# Tuning a minibinder against SwrD

The target is the swarming motility protein SwrD, from a bioreactor metagenome; this sequence may be one domain of it.

Target sequence: MIELTKMNDEKFFINPNLIEIIENTPDTLITTMSGKKYYVLESVQEVSVKVMEYYQKINMRKAKTKTK

The starting binder has 94 residues: SRELFDRLFDAAVRIIAEIREENGQALSPGEQARQREADRIARVALAREVAGYSPEDIILVMLDYVVGQLGAVSGAEFERANREFQRILRELQQ

Folding the sequences together gives this model.
Amino acid sequence: MIELTKMNDEKFFINPNLIEIIENTPDTLITTMSGKKYYVLESVQEVSVKVMEYYQKINMRKAKTKTK
Amino acid sequence: SRELFDRLFDAAVRIIAEIREENGQALSPGEQARQREADRIARVALAREVAGYSPEDIILVMLDYVVGQLGAVSGAEFERANREFQRILRELQQ
């Protein structure tokens, strides 16, 4: 999971595996595979970095046991 | 261990249901039946995934599962789930 910030400054956690679309409209909008939408304060690039870091952590765990 | 995973998965299912109810998103009886089947499938798949993981990594997988099932959780909901999973780990280490 990654931590993001709603437009009202409230923190929340989302699983990056559920993210379908990240777009700039002009705020950052995350659309999940279920169709739920989240406007966040983080830029598209910041979200992308957090997603990349999440998968790096996952891959390190899986390299010890098995591939996803 | 398999006992740790099973305890954590049972707690995850309970916590997900509690959070759904608190958020006005409780499942209908038909949705509950489909969710029970999905839970059975997920338990098997996750048990295989976490084979050989450390206890801390199993907890991270379970937190990912809770967030994934709900789509997103507040910081308070996340910490609530994490506290319960840590409590279960402590109980099994005694």
């Amino acid at each position: 999971m990654i931590e993001l910030t709603k437009m009202n400054d409230e923190k929340f956690f989302i699983n990056p595996n559920l993210i379908e679309i990240i777009e700039n409209t002009p705020d950052t909008l995350i659309t999940t595979m279920s169709g739920k939408k989240y406007y966040v304060l983080e830029s598209v690039q910041e979200v992308s970095v957090k997603v990349m870091e999440y998968y790096q952590k996952i891959n390190m765990r899986k390299a010890k046991t098995k591939t996803k | 261990s398999r006992e740790l995973f099973d305890r954590l998965f049972d707690a995850a299912v309970r916590i997900i249901a509690e959070i759904r109810e608190e958020n006005g998103q409780a499942l209908s009886p038909g949705e509950q039946a489909r969710q029970r089947e999905a839970d059975r499938i997920a338990r098997v798949a996750l048990a295989r995934e976490v084979a050989g993981y450390s206890p801390e990594d199993i907890i991270l997988v379970m937190l990912d599962y809770v967030v994934g099932q709900l789509g997103a959780v507040s910081g308070a909901e996340f910490e609530r789930a994490n506290r319960e999973f840590q409590r279960i780990l402590r109980e099994l280490q005694q």

The site combines a hydrophobic patch (target Met1, Phe12, Phe13, Ile14 and Tyr38), a loop at Asn15, and a helix bearing Tyr54, Arg61 and Thr65. Structures and binding outcomes alike are computed predictions, and nothing is measured. Each trial changes binder residues in the incumbent, the best design so far, and is compared with it.

1. Binder Ala72 rests against target Phe12, Ile14 and Tyr38, and Phe78 against target Met1 and Phe13. Is Ala72Tyr with Phe78Leu affinity-enhancing, affinity-reducing or neutral? Affinity-reducing, by prediction. The variant cannot be placed confidently on the target. Tyrosine may crowd the patch, or leucine may cover less of it than phenylalanine.

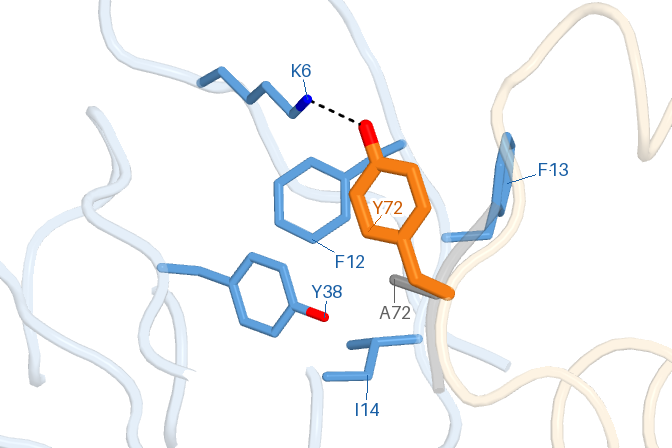
Ala72Tyr beside target Phe12, Ile14 and Tyr38, with the old side chain gray, the new one orange and target residues blue. The close-ups each come from a single predicted structure, whose polar contacts are dashed; the text follows the consensus of the predictions, so the two can differ.

2. Binder Tyr53, in a loop, touches target Arg61 and Thr65, while Phe78 covers target Met1 and Phe13. How does Tyr53Arg with Phe78Asp look for binding? Very poor: predicted binding deteriorates sharply. No reliable pose emerges. Arginine could repel target Arg61, and aspartate would be costly to bury against nonpolar groups.

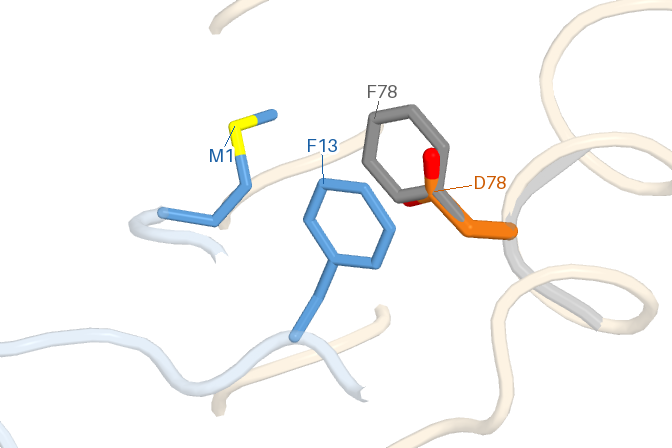
Phe78Asp, laid onto the incumbent's pose, beside target Met1 and Phe13.

3. Binder Ala51 grazes target Thr65 from a loop, and Leu63 in helix 3 leans on target Met1. What is the expected effect of Ala51Phe with Leu63Val? It is expected to diminish binding. The new geometry is uncertain, but valine, shorter and less suited to helices, may give up packing.

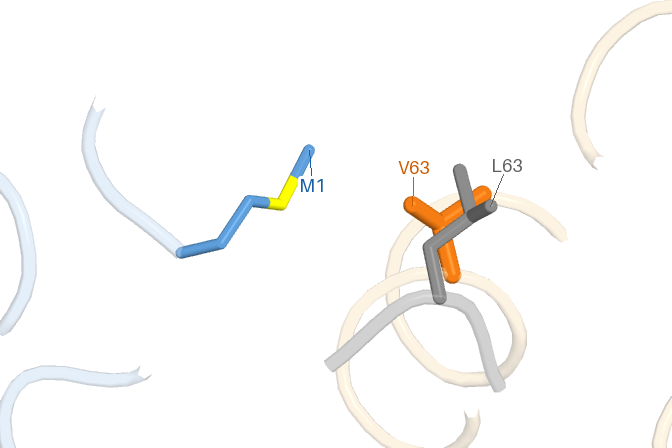
Leu63Val beside target Met1.

4. Binder Asp64 hydrogen-bonds to target Met1 and Asn15, touches target Tyr54 and forms a salt bridge with target Arg61. Gly68 brushes target Asn15 and Leu18, and Tyr53 meets target Arg61 and Thr65. Do Tyr53Asp, Asp64Phe and Gly68Phe together enhance binding? No, they reduce predicted binding. The pose is unresolved, though phenylalanine cannot supply Asp64's charge.

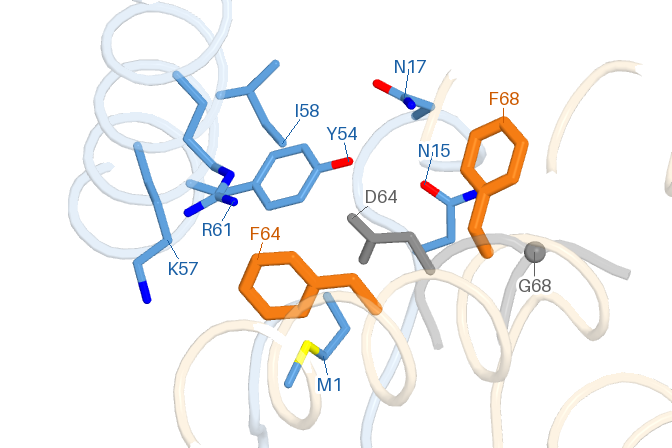
Asp64Phe and Gly68Phe near target Met1, Asn15, Tyr54 and Arg61.

5. Binder Val73 pairs backbones with target Phe13, Asp64 bonds to target Met1 and Arg61, and Phe78 covers the hydrophobic patch. Where does the Asp64Leu, Val73Leu and Phe78Arg variant fall on affinity? It is modelled as strongly affinity-reducing, with no dependable pose. Removing charge from a polar site while adding it to a greasy one plausibly mismatches both.

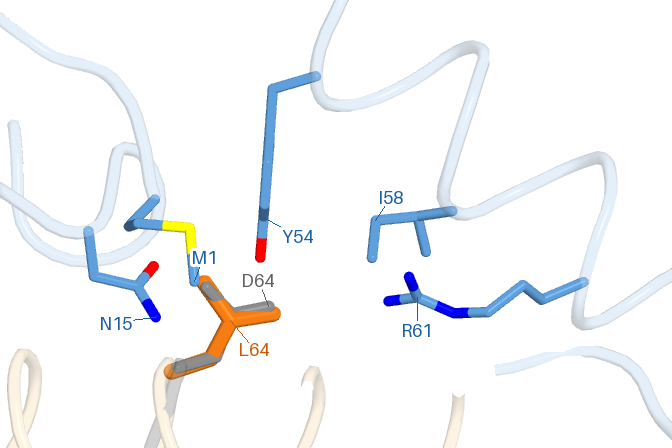
Asp64Leu, laid onto the incumbent's pose, near target Met1, Tyr54 and Arg61.

6. Binder Leu63, Asp64 and Phe78 all contact target Met1. How do Leu63Ile, Asp64Glu and Phe78Leu look together? Very poor, with a large predicted loss. The binder finds no convincing placement. Each change preserves chemical class, suggesting that shape and length also matter around target Met1.

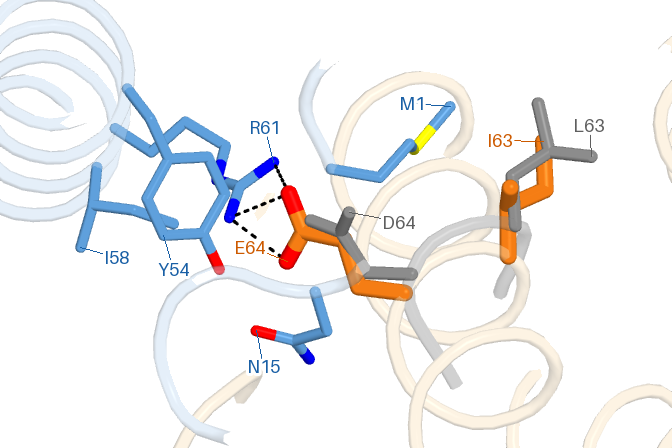
Asp64Glu and Leu63Ile near target Met1, Tyr54 and Arg61.

7. Binder Gly68 lightly contacts target Asn15 and Leu18, and Ala72 sits on target Phe12, Ile14 and Tyr38. What should we expect from Gly68Glu with Ala72Val? Enhanced predicted binding, so both enter the incumbent. Glu68 makes a backbone hydrogen bond to target Asn15, and Val72 nestles against target Ile14 and Tyr38, perhaps filling the space better. Target Arg61 trades its contacts with binder Tyr53 and Asp57 for a salt bridge with Glu49, while Asp64 gains packing against target Met1.

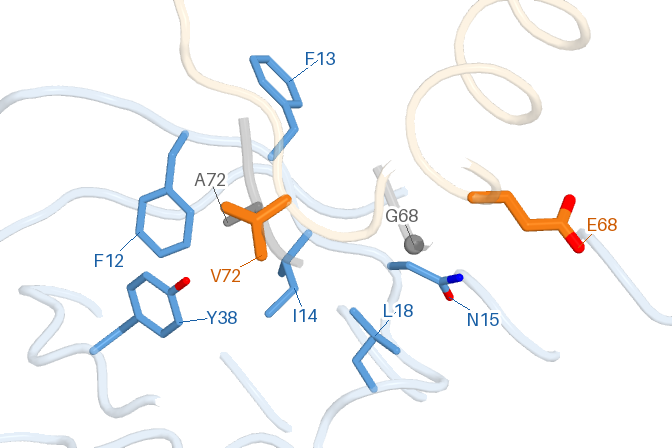
Ala72Val and Gly68Glu near target Ile14, Asn15, Leu18 and Tyr38.

8. Binder Glu49 now pairs with target Arg61, and Asp64 with target Lys57 and Arg61; Phe78 still covers target Met1 and Phe13. Does combining Glu49Ala, Asp64Ser and Phe78Val enhance binding? No, computed binding falls steeply. No trustworthy pose remains, possibly because two acids and an aromatic ring disappear at once.

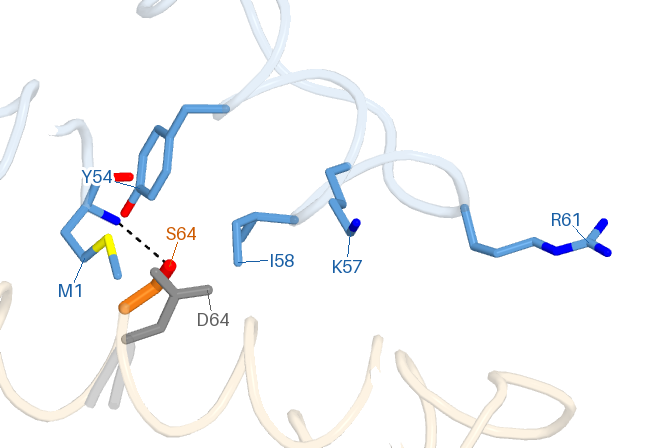
Asp64Ser near target Met1, Lys57 and Arg61.

9. Binder Arg48 skims target Thr65 from helix 2, and Phe78 meets target Met1 and Phe13 from helix 4. How should Arg48Met with Phe78His be classified? As affinity-reducing in the prediction. Met48 makes no lasting contact, while His78 keeps both partners. Its smaller, more polar ring probably suits them less well.

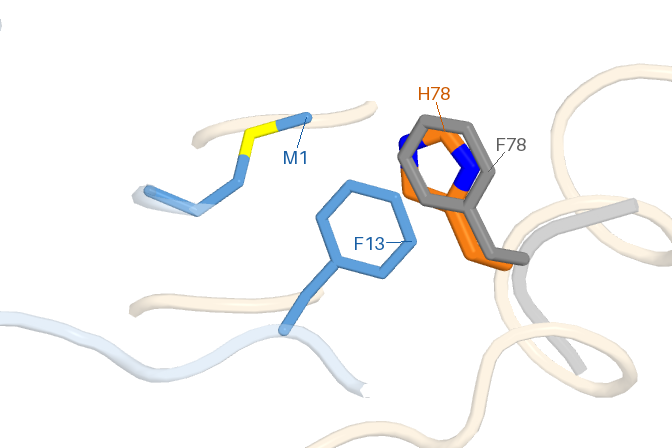
Phe78His beside target Met1 and Phe13.

10. Binder Leu46 just reaches target Arg61, and loop residue Gly71 shares a backbone hydrogen bond with target Asn15. How does Leu46Ile with Gly71Leu look? Very poor: modelled binding deteriorates greatly. The placement is uncertain, but the loop may need glycine's small size or unusual backbone freedom.

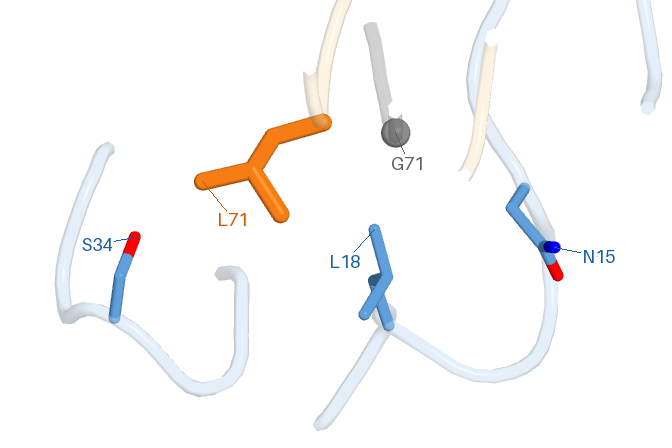
Gly71Leu near target Asn15, Leu18 and Ser34.

11. Binder Asp57 and Leu60, both in helix 3, have no stable target contact. What is the expected effect of Asp57Glu with Leu60Asp? It is expected to enhance binding, and both changes are kept. Glu57 still has no steady partner, and Asp60 only grazes target Arg61. Contacts explain little here, although extra negative charge may complement the target's basic helix.

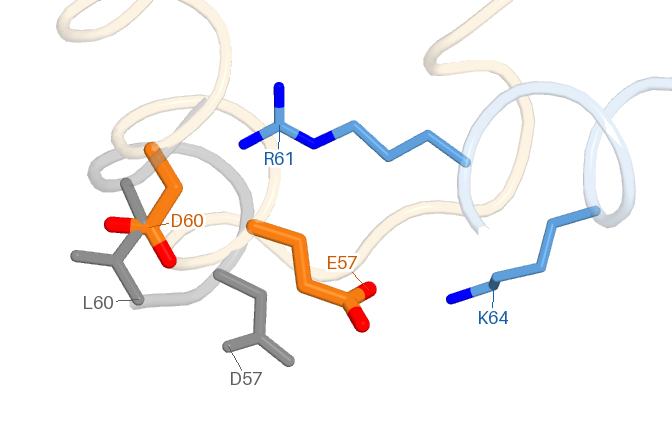
Leu60Asp and Asp57Glu near target Arg61 and Lys64.

12. Binder Asp64 holds target Met1, Lys57 and Arg61, and Val72 now touches target Phe12, Ile14 and Tyr38. Does Asp64Val with Val72Met enhance binding? No, it greatly reduces predicted binding, leaving the pose in doubt. Valine cannot form salt bridges, and methionine may be too long for the patch.

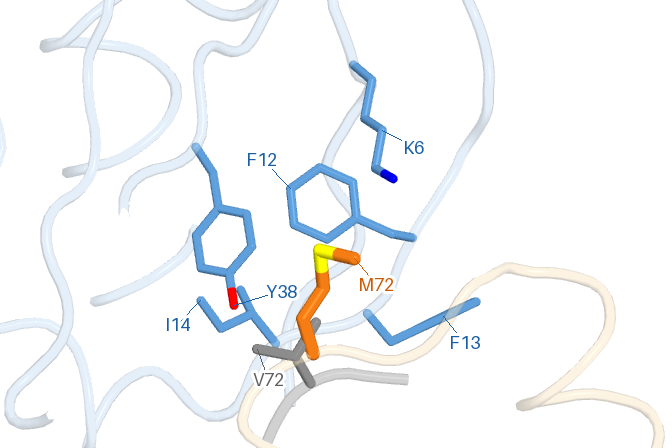
Val72Met near target Phe12, Ile14 and Tyr38.

13. Binder Glu49 lies against target Arg61 and Thr65, while Asp64 bridges target Lys57 and Arg61. Is Glu49Gln with Asp64Pro enhancing, reducing or neutral for affinity? Strongly reducing, as computed. No clear pose emerges. Both changes remove negative charge, and proline may also distort helix 3.

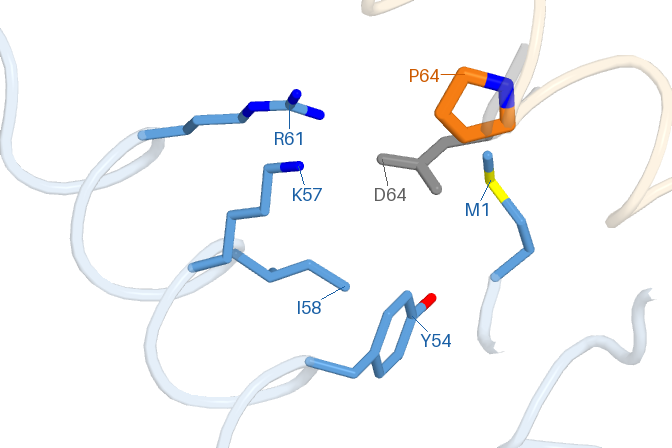
Asp64Pro near target Met1, Lys57 and Arg61.

14. Binder Glu57 lacks a steady partner, whereas Asp64 engages target Met1, Lys57 and Arg61. How does Glu57Asp with Asp64Glu look? Poor; predicted binding deteriorates. Asp57 remains unengaged. Glu64 keeps target Met1 and touches target Tyr54 but loses both salt bridges, suggesting that the extra carbon misplaces the charge. Binder Glu49 and Glu68 also lose packing against target Thr65 and Asn15, respectively.

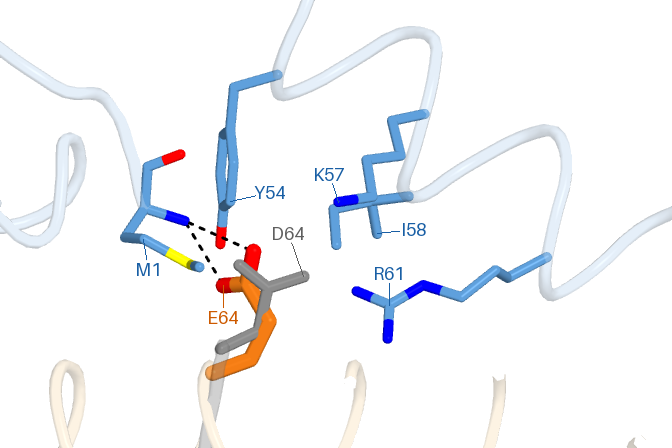
Asp64Glu near target Met1, Tyr54, Lys57 and Arg61.

15. Binder Arg48 and Asp60 brush target Thr65 and Arg61, respectively, and Val73 pairs with target Phe13. What should Arg48Gln, Asp60Phe and Val73Ala do together? They are expected to diminish binding greatly. Gln48 has no steady contact, Ala73 keeps the backbone bond, and Phe60 presses on target Met1 and Lys57. Asp64 swaps its salt bridge to target Lys57 for a hydrogen bond to target Tyr54, and Glu68 loses its bond to target Asn15. The new ring may disrupt this polar network.

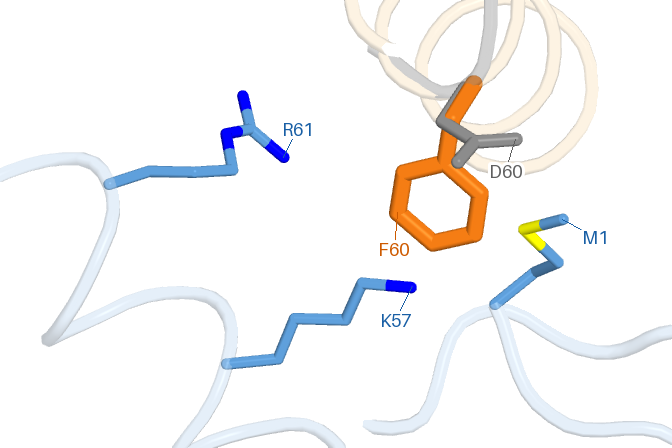
Asp60Phe near target Met1, Lys57 and Arg61.

16. Binder Ile41 makes no stable target contact, Asp60 skims target Arg61, and Val72 rests on target Phe12, Ile14 and Tyr38. Do Ile41Leu, Asp60Glu and Val72Ser enhance binding? No, modelled binding weakens. Leu41 stays unengaged, and Glu60 gains a salt bridge to target Lys57. Ser72 touches target Ile14 and hydrogen-bonds to target Tyr38. The new polar bonds may not repay the lost hydrophobic packing.

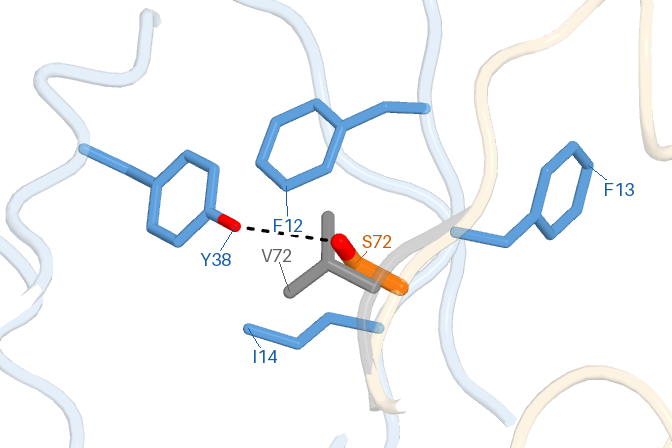
Val72Ser near target Phe12, Ile14 and Tyr38.

17. Binder Ala12 and Asp39, in helices 1 and 2, have no steady target partners, while Tyr53 again touches target Arg61. How is the Ala12Ser, Asp39Glu and Tyr53Phe variant classified? As affinity-enhancing by prediction, and all three changes are kept. Ser12 and Glu39 remain unengaged, while Phe53 lies against target Arg61 and Lys64. Its ring may suit their nonpolar stems, though its contribution is not isolated.

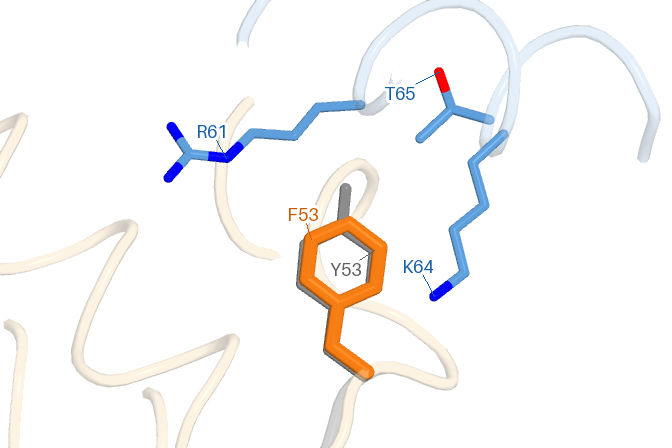
Tyr53Phe near target Arg61, Lys64 and Thr65.

The best design comes from trial 17 and carries Ala12Ser, Asp39Glu, Tyr53Phe, Asp57Glu, Leu60Asp, Gly68Glu and Ala72Val. It is predicted to bind far better than the start, with a confidently modelled interface.

Final sequence: SRELFDRLFDASVRIIAEIREENGQALSPGEQARQREAERIARVALAREVAGFSPEEIIDVMLDYVVEQLGVVSGAEFERANREFQRILRELQQ

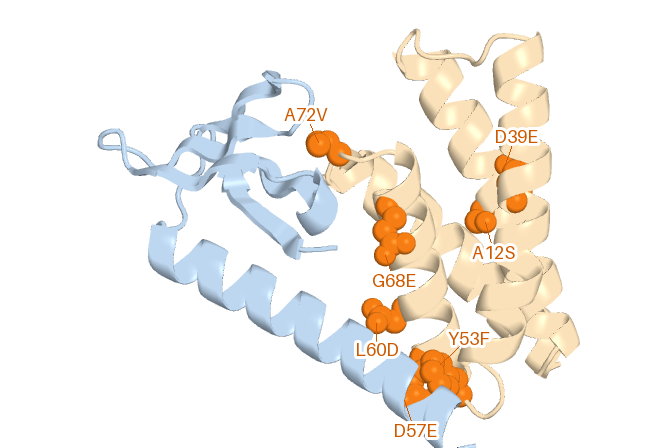
The final complex, with the target pale blue, the binder pale orange and side chains that differ from the start as orange spheres.

Along the target's basic helix, the predictions favor acidic binder side chains. Asp60 and Asp64 form salt bridges with target Lys57 and Arg61, and Glu57 with target Lys64, while Phe53 adds aromatic packing and Glu68 hydrogen-bonds to target Tyr54. Asp64 also bonds to the backbone of target Met1. Every variant replacing it fares worse, even with glutamate, though always alongside other changes.

On the hydrophobic patch, the predictions favor compact, nonpolar valines at binder positions 67 and 72, and phenylalanine at 78. Binder Gly71, Val73 and Gly75 pair backbones with target Asn15, Phe13 and Lys11, respectively. Because the changes come in groups, the cautions are inferences: avoid bulk at binder positions 60 and 71, large or polar side chains at 72, smaller or charged ones at 78, and any loss of the short acid at 64.